The target is ImmR, an HTH-type transcriptional regulator from Bacillota: MYKRIRDLREDRDLTQKNMGEILNCSQRIYSNYECGDVDIPTQILIKLAEFHNTSVDYLLDLTDDKRPYSRKRNSST

The starting binder is a nanobody: QLQLVESGGGLVQAGGSMRLSCAASRNVASFEVGWHRQAPGKQRELVAKIIKGAPDYADSVKGRFTISRDNTKNTVYLQMNSLKVEDTAVYYCAAHDFGESKEYWGQGTQVTVSS

Modelled complex:
Amino acid sequence: MYKRIRDLREDRDLTQKNMGEILNCSQRIYSNYECGDVDIPTQILIKLAEFHNTSVDYLLDLTDDKRPYSRKRNSST
Amino acid sequence: QLQLVESGGGLVQAGGSMRLSCAASRNVASFEVGWHRQAPGKQRELVAKIIKGAPDYADSVKGRFTISRDNTKNTVYLQMNSLKVEDTAVYYCAAHDFGESKEYWGQGTQVTVSS
Repeated sequence: MYKRIRDLREDRDLTQKNMGEILNCSQRIYSNYECGDVDIPTQILIKLAEFHNTSVDYLLDLTDDKRPYSRKRNSST
Repeated sequence: QLQLVESGGGLVQAGGSMRLSCAASRNVASFEVGWHRQAPGKQRELVAKIIKGAPDYADSVKGRFTISRDNTKNTVYLQMNSLKVEDTAVYYCAAHDFGESKEYWGQGTQVTVSS
């Protein structure tokens, strides 16, 4: 169970079905990720961190700091 | 692929109100759509965004600005009330498709708040 991922979703009043639509995956697949039945793909973790404006470390309970770190980006659109 | 066209900007006196519109060229119901602004000499900053009817606001605009969407018109609105001189900026519409990891931007609309 990824409690922080669930809490972030619920704080925004989003359903697991909504998350599936946002991430372009099924509700069942998203539910399996959130509950820990299936390992979360790295790309989904990155998308979740961007979507919730937080770090992958926060999502995975490796820090209590909800704020995102500065991300290195190419100066591209 | 996706075009975003802003409208509704212009000149307004402090304390006034203005509504910006962002028309999307196709359905964006599963995208996060929002408004950013950039004042001269400053970095672009998030103003407001909305996904599935769940809005989120920058602290500096909470209680004054309201974001909403009309999915039948593929349009997102920013209602700006109690405008301050500090709100003067070019306002950009942006849409983020998290499923495809694509981000789209409009060309911007100028909002000028005079004292």

The site is mostly helical. Target Leu14, Ile22 and Phe51 form a hydrophobic patch bordered by charged Arg12, Glu21, Lys47 and Glu50. The nanobody covers it with Ile51 and Lys52 from CDR2 and Phe98 from CDR3, while Glu32 in CDR1 pairs with target Arg12. Numbering runs sequentially along each chain, following no antibody scheme. All structures and binding effects here are computed rather than measured, so they may be mistaken.

## Step 1: Positions 51 and 98

I51W+F98L is predicted to weaken binding. In the parent sequence, meaning the best design so far, both residues rest against target Ile22 and Phe51. The variant cannot be placed reliably, so crowding by tryptophan and poorer coverage by leucine are only possibilities.

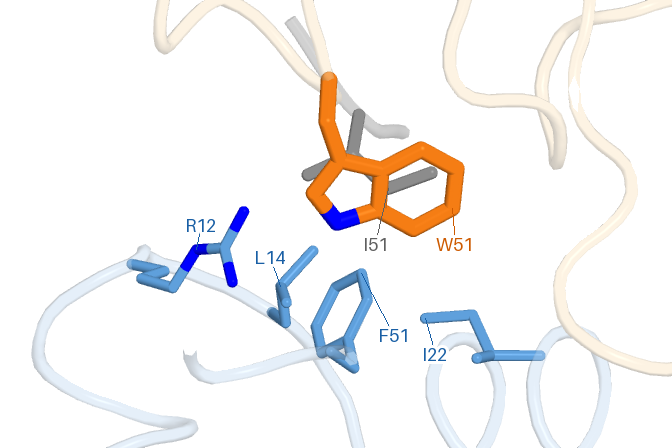
I51W near target Leu14, Ile22 and Phe51, with the old side chain gray, the new one orange and target residues blue. The close-ups each come from a single predicted structure, whose polar contacts are dashed; a bond that most other predictions lack is treated as absent in the text.

## Step 2: Positions 32 and 101

Predicted affinity falls with E32M+S101Q. Methionine cannot keep the salt bridge to target Arg12, whereas binder Ser101 only grazes target Lys47. The missing charge is the likelier cause, though there is no dependable pose to check.

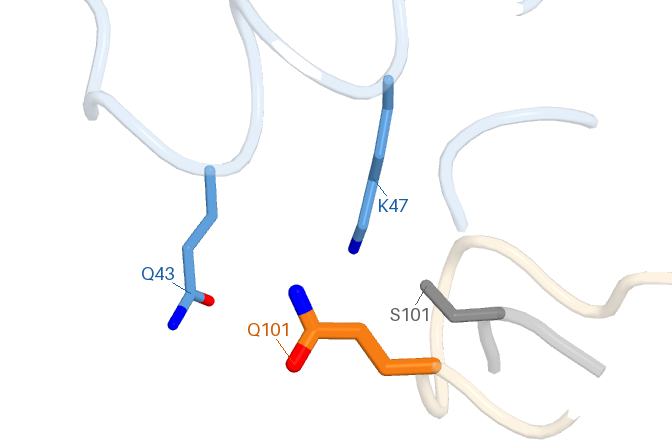
S101Q beside target Gln43 and Lys47.

## Step 3: Positions 32 and 51

E32D+I51T gives a predicted loss. The binding geometry is uncertain, but the shorter acid may struggle to reach target Arg12, and threonine offers less hydrophobic surface to target Ile22 and Phe51.

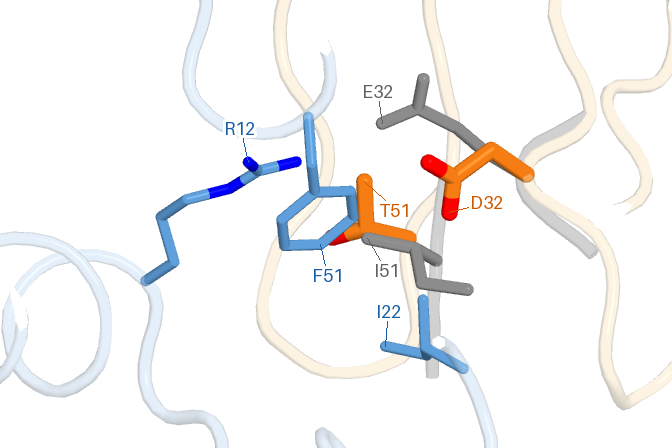
E32D+I51T laid onto the parent's pose, with target Arg12, Ile22 and Phe51.

## Step 4: Positions 32 and 52

E32T+K52N is predicted to destabilize the complex. Binder Lys52 lies along target Leu14, Asn18 and Ile22 and pairs with target Glu21. These neutral replacements give up both that salt bridge and the one to target Arg12, and no convincing arrangement emerges.

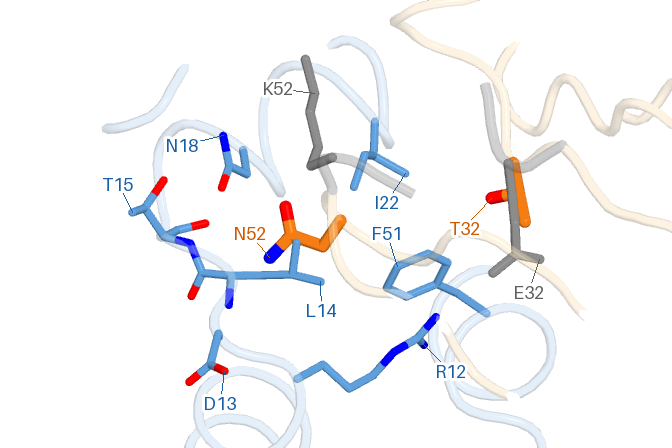
E32T+K52N superimposed on the parent's pose, near target Arg12, Leu14, Asn18 and Ile22.

## Step 5: Position 99

The predicted effect of G99V is negative. In CDR3, the Gly99 backbone hydrogen-bonds to the backbone of target Ile22 and to target Lys47. A branched side chain plausibly obstructs so close an approach, although the variant's placement is unresolved.

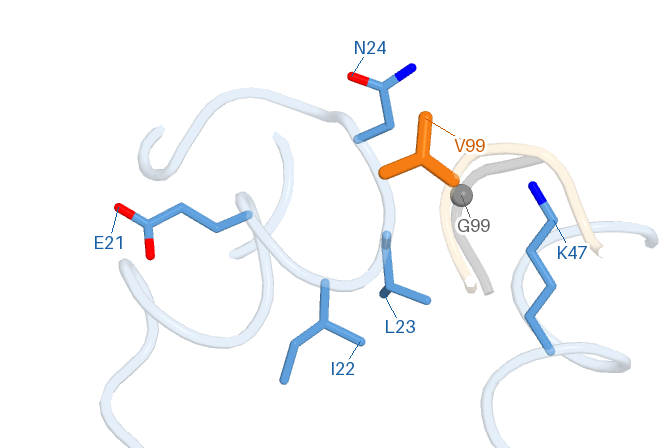
G99V overlaid on the parent's pose, among target Ile22, Leu23, Asn24 and Lys47.

## Step 6: Positions 99 and 101

With G99N+S101G, predicted affinity falls. No trustworthy pose results. Asparagine, like valine, may be too large where the binder backbone meets target Ile22, or the new glycine may loosen the loop.

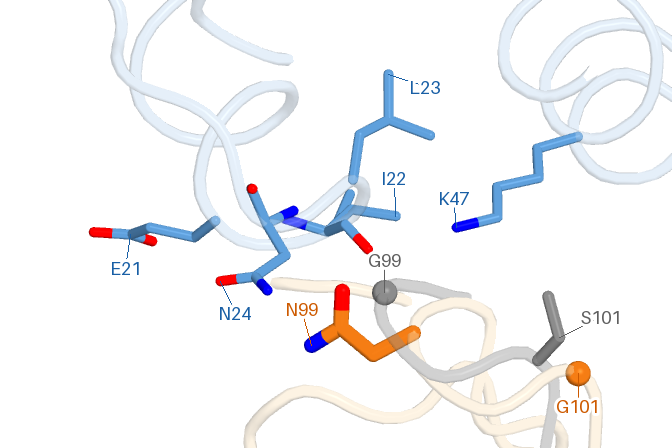
G99N+S101G with target Ile22, Leu23, Asn24 and Lys47.

## Step 7: Position 52

K52R is predicted to weaken binding. Arginine retains the charge that lysine presents to target Glu21, so charge alone is apparently insufficient. Its broad polar tip may suit the neighbouring patch poorly, but the modelled complex is too uncertain to tell.

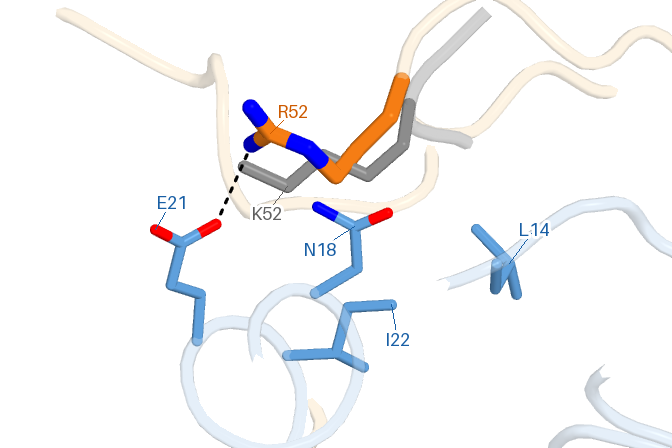
K52R near target Leu14, Asn18, Glu21 and Ile22.

## Step 8: Position 52

K52F is predicted to strengthen binding. Phenylalanine lies against the same target residues as lysine, Leu14, Asn18, Glu21 and Ile22, but forfeits the salt bridge. Covering this surface with a rigid, nonpolar ring seems to be worth more than the ion pair. K52F enters the parent sequence.

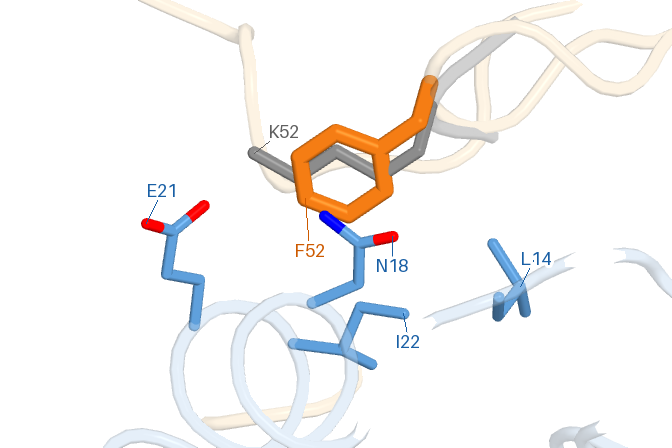
K52F near target Leu14, Asn18, Glu21 and Ile22.

## Step 9: Positions 30 and 98

S30R+F98S brings a large predicted loss. In CDR1, Arg30 keeps serine's contact with target Glu21 and adds a hydrogen bond to target Asn24. Binder Ser98, however, only skims the surface where phenylalanine pressed on target Ile22, Glu50 and Phe51. That lost packing probably outweighs the new bond.

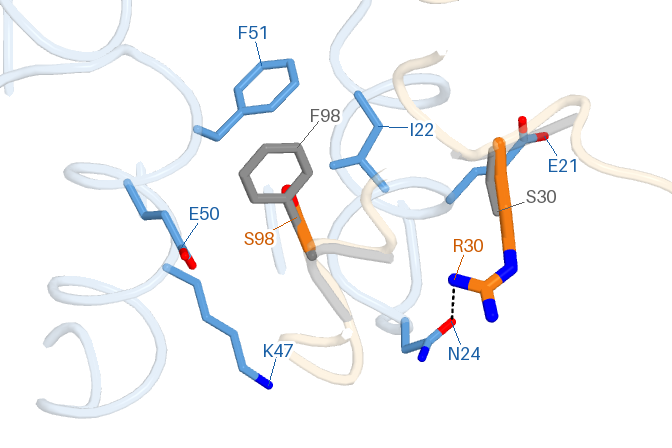
S30R+F98S with target Glu21, Ile22, Asn24, Glu50 and Phe51.

## Step 10: Positions 32 and 99

E32L+G99A is predicted to destabilize the complex. Binder Leu32 merely brushes target Arg12, with no salt bridge. Binder Ala99 keeps both backbone hydrogen bonds and adds contact with target Leu23 and Asn24, while binder Glu100 loses its bond to that asparagine. The salt bridge is the main suspect, though the mutations are not separated.

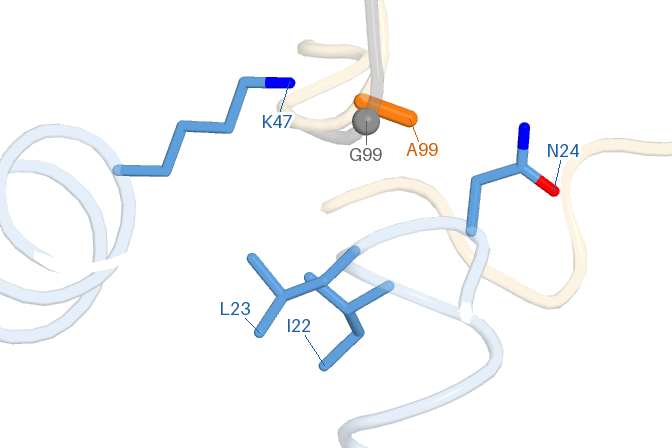
G99A among target Ile22, Leu23, Asn24 and Lys47.

## Step 11: Positions 52 and 98

Predicted affinity falls sharply with F52Y+F98M. Both parent rings touch target Ile22; one now gains a hydroxyl and the other gives way to a flexible chain. Either could disturb the hydrophobic packing, and without a credible pose neither can be singled out.

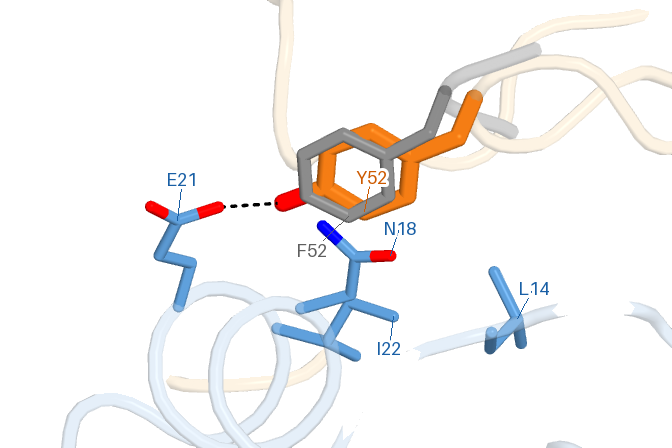
F52Y beside target Leu14, Asn18, Glu21 and Ile22.

## Step 12: Positions 30 and 96

For S30G+H96Y, the predicted effect is strongly negative. Tyr96 in CDR3 touches and hydrogen-bonds to target Glu50, where histidine had no steady contact, but binder Gly30 scarcely reaches target Glu21. Binder Glu32 and Glu100 also lose their links to target Arg12 and Asn24, suggesting that a local gain comes with a wider disturbance.

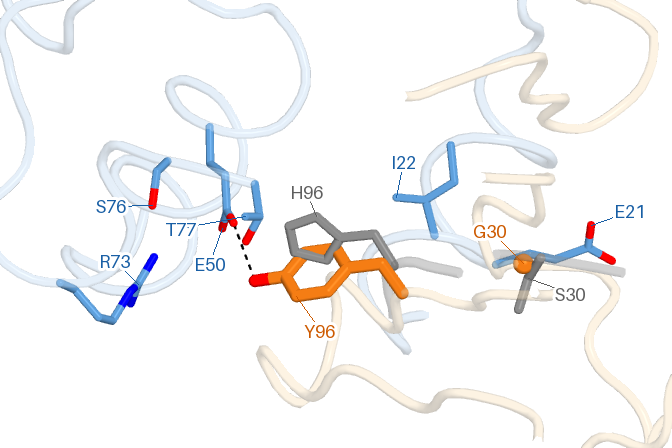
S30G+H96Y with target Glu21, Ile22 and Glu50.

## Step 13: Positions 29 and 54

A29R+A54T yields a predicted gain. Ala29 in CDR1 has no lasting contact, whereas arginine reaches target Glu21, which lost its lysine partner with K52F. In CDR2, Thr54 turns a glancing contact with target Arg12 into packing and a hydrogen bond to its backbone. Either or both may help, and both join the parent sequence.

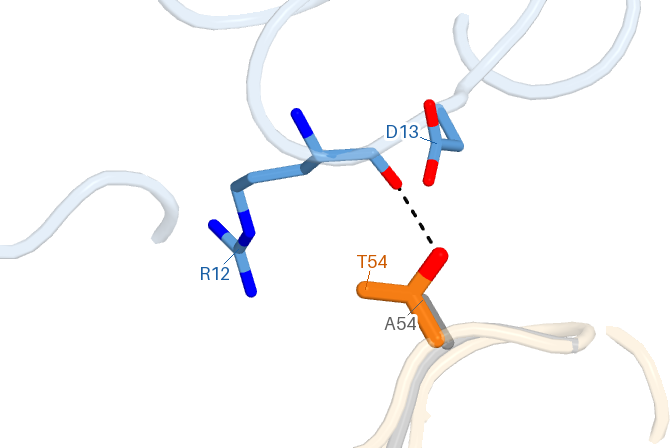
A54T beside target Arg12 and Asp13.

## Step 14: Positions 99 and 101

G99A+S101R is predicted to stabilize the complex. Binder Ala99 preserves the backbone hydrogen bonds and touches target Leu23. Binder Arg101 extends well beyond serine, lying along target Ile46, Lys47 and Glu50 and forming a salt bridge with the last. Together these appear to outweigh the lost bond between binder Glu100 and target Asn24. Both mutations are kept, and the tolerance of alanine here points further toward E32L as the problem in step 10.

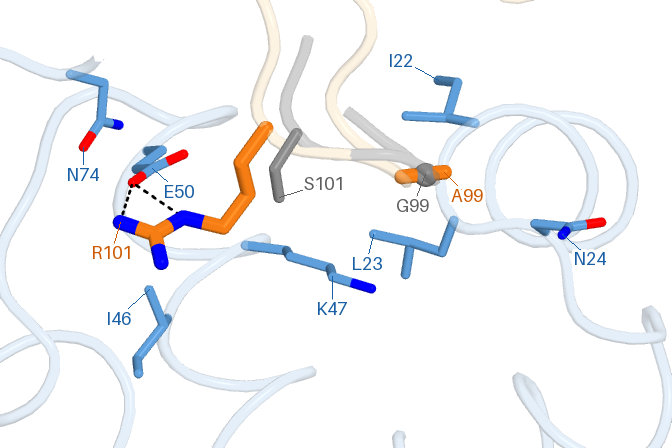
G99A+S101R with target Ile22, Leu23, Ile46, Lys47 and Glu50.

## Step 15: Position 103

E103N is predicted to weaken binding greatly. Glu103 in CDR3 only grazes target Ser76 and Thr77, and asparagine makes no steady contact. At target Glu50, binder Arg101 loses its packing while binder His96 gains a hydrogen bond. An indirect effect on the loop is possible, but the contacts do not explain a loss this large.

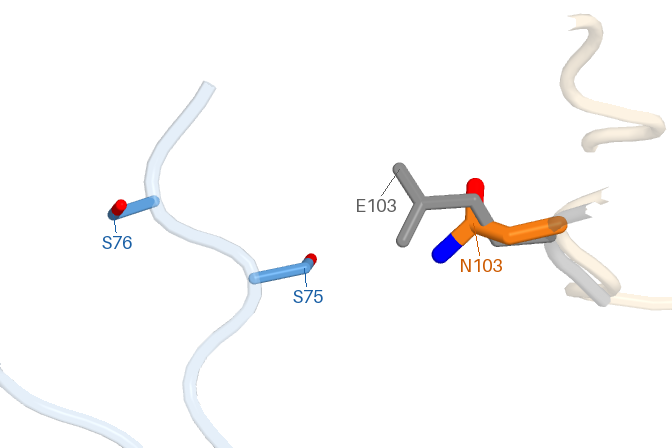
E103N near target Ser75 and Ser76.

## Step 16: Positions 98 and 101

F98Y+R101L leaves predicted affinity essentially unchanged. Tyrosine covers target Ile22, Glu50 and Phe51 as phenylalanine does. Leucine still lies against target Lys47 and Glu50, without the salt bridge or the contact with target Ile46. Packing may matter more than charge at binder position 101, unless the two mutations offset each other. The parent sequence stays.

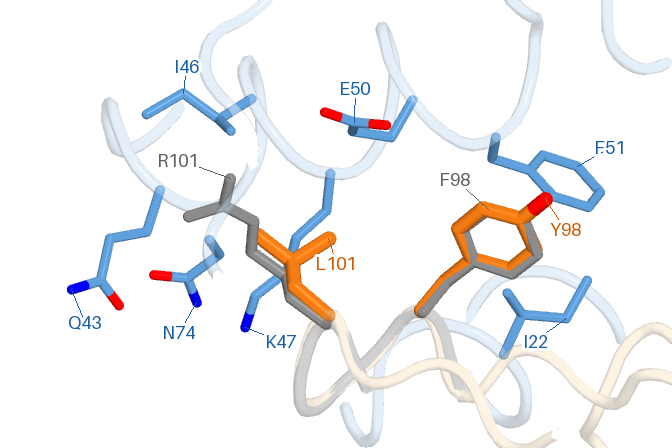
F98Y+R101L with target Ile22, Ile46, Lys47, Glu50 and Phe51.

## Step 17: Positions 32 and 98

E32S+F98Y produces a large predicted loss. The variant has no well-defined placement. Since tyrosine is tolerated in step 16, removing the acid that pairs with target Arg12 is the more plausible cause.

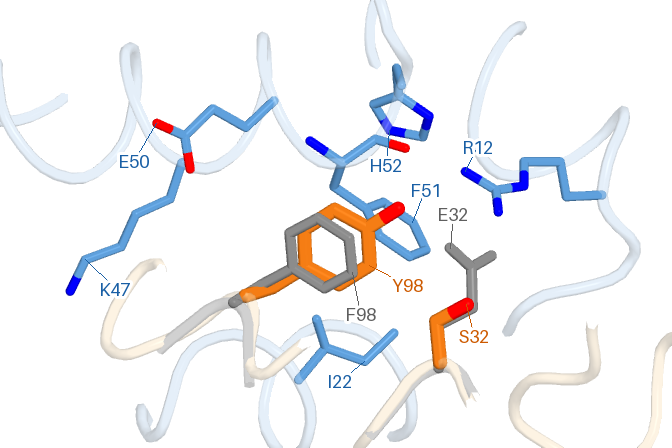
E32S+F98Y laid onto the parent's pose, with target Arg12, Ile22, Glu50 and Phe51.

## The best design and what the predictions favor

The step 14 variant ranks highest. It carries A29R+K52F+A54T+G99A+S101R, its interface is modelled confidently, and it is predicted to bind far better than the start.

Its sequence is: QLQLVESGGGLVQAGGSMRLSCAASRNVRSFEVGWHRQAPGKQRELVAKIIFGTPDYADSVKGRFTISRDNTKNTVYLQMNSLKVEDTAVYYCAAHDFAERKEYWGQGTQVTVSS

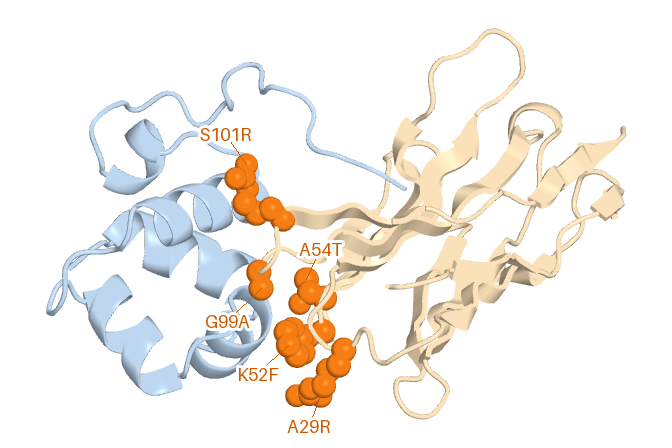
The whole final complex, with the target pale blue, the binder pale orange and side chains that differ from the start as orange spheres.

The predictions favor a hydrophobic centre over target Leu14, Ile22 and Phe51, supplied by binder Ile51, Phe52 and an aromatic ring at 98. Of these, only the preference at 52 rests on single mutations. Binder position 99 is best kept small, as glycine or alanine, so that its backbone can bond to target Ile22 and Lys47.

Around that centre they favor complementary side chains: binder Glu32 and Thr54 at target Arg12, binder Arg29 at target Glu21, and arginine or perhaps leucine at binder position 101 along target Lys47 and Glu50. Binder Glu103 is worth retaining despite its faint contacts.

They disfavor arginine at binder position 52, valine at 99 and asparagine at 103. Every variant that replaces binder Glu32 or Ile51, or removes the ring at 98, also loses predicted affinity, although each of those changes comes with a second mutation.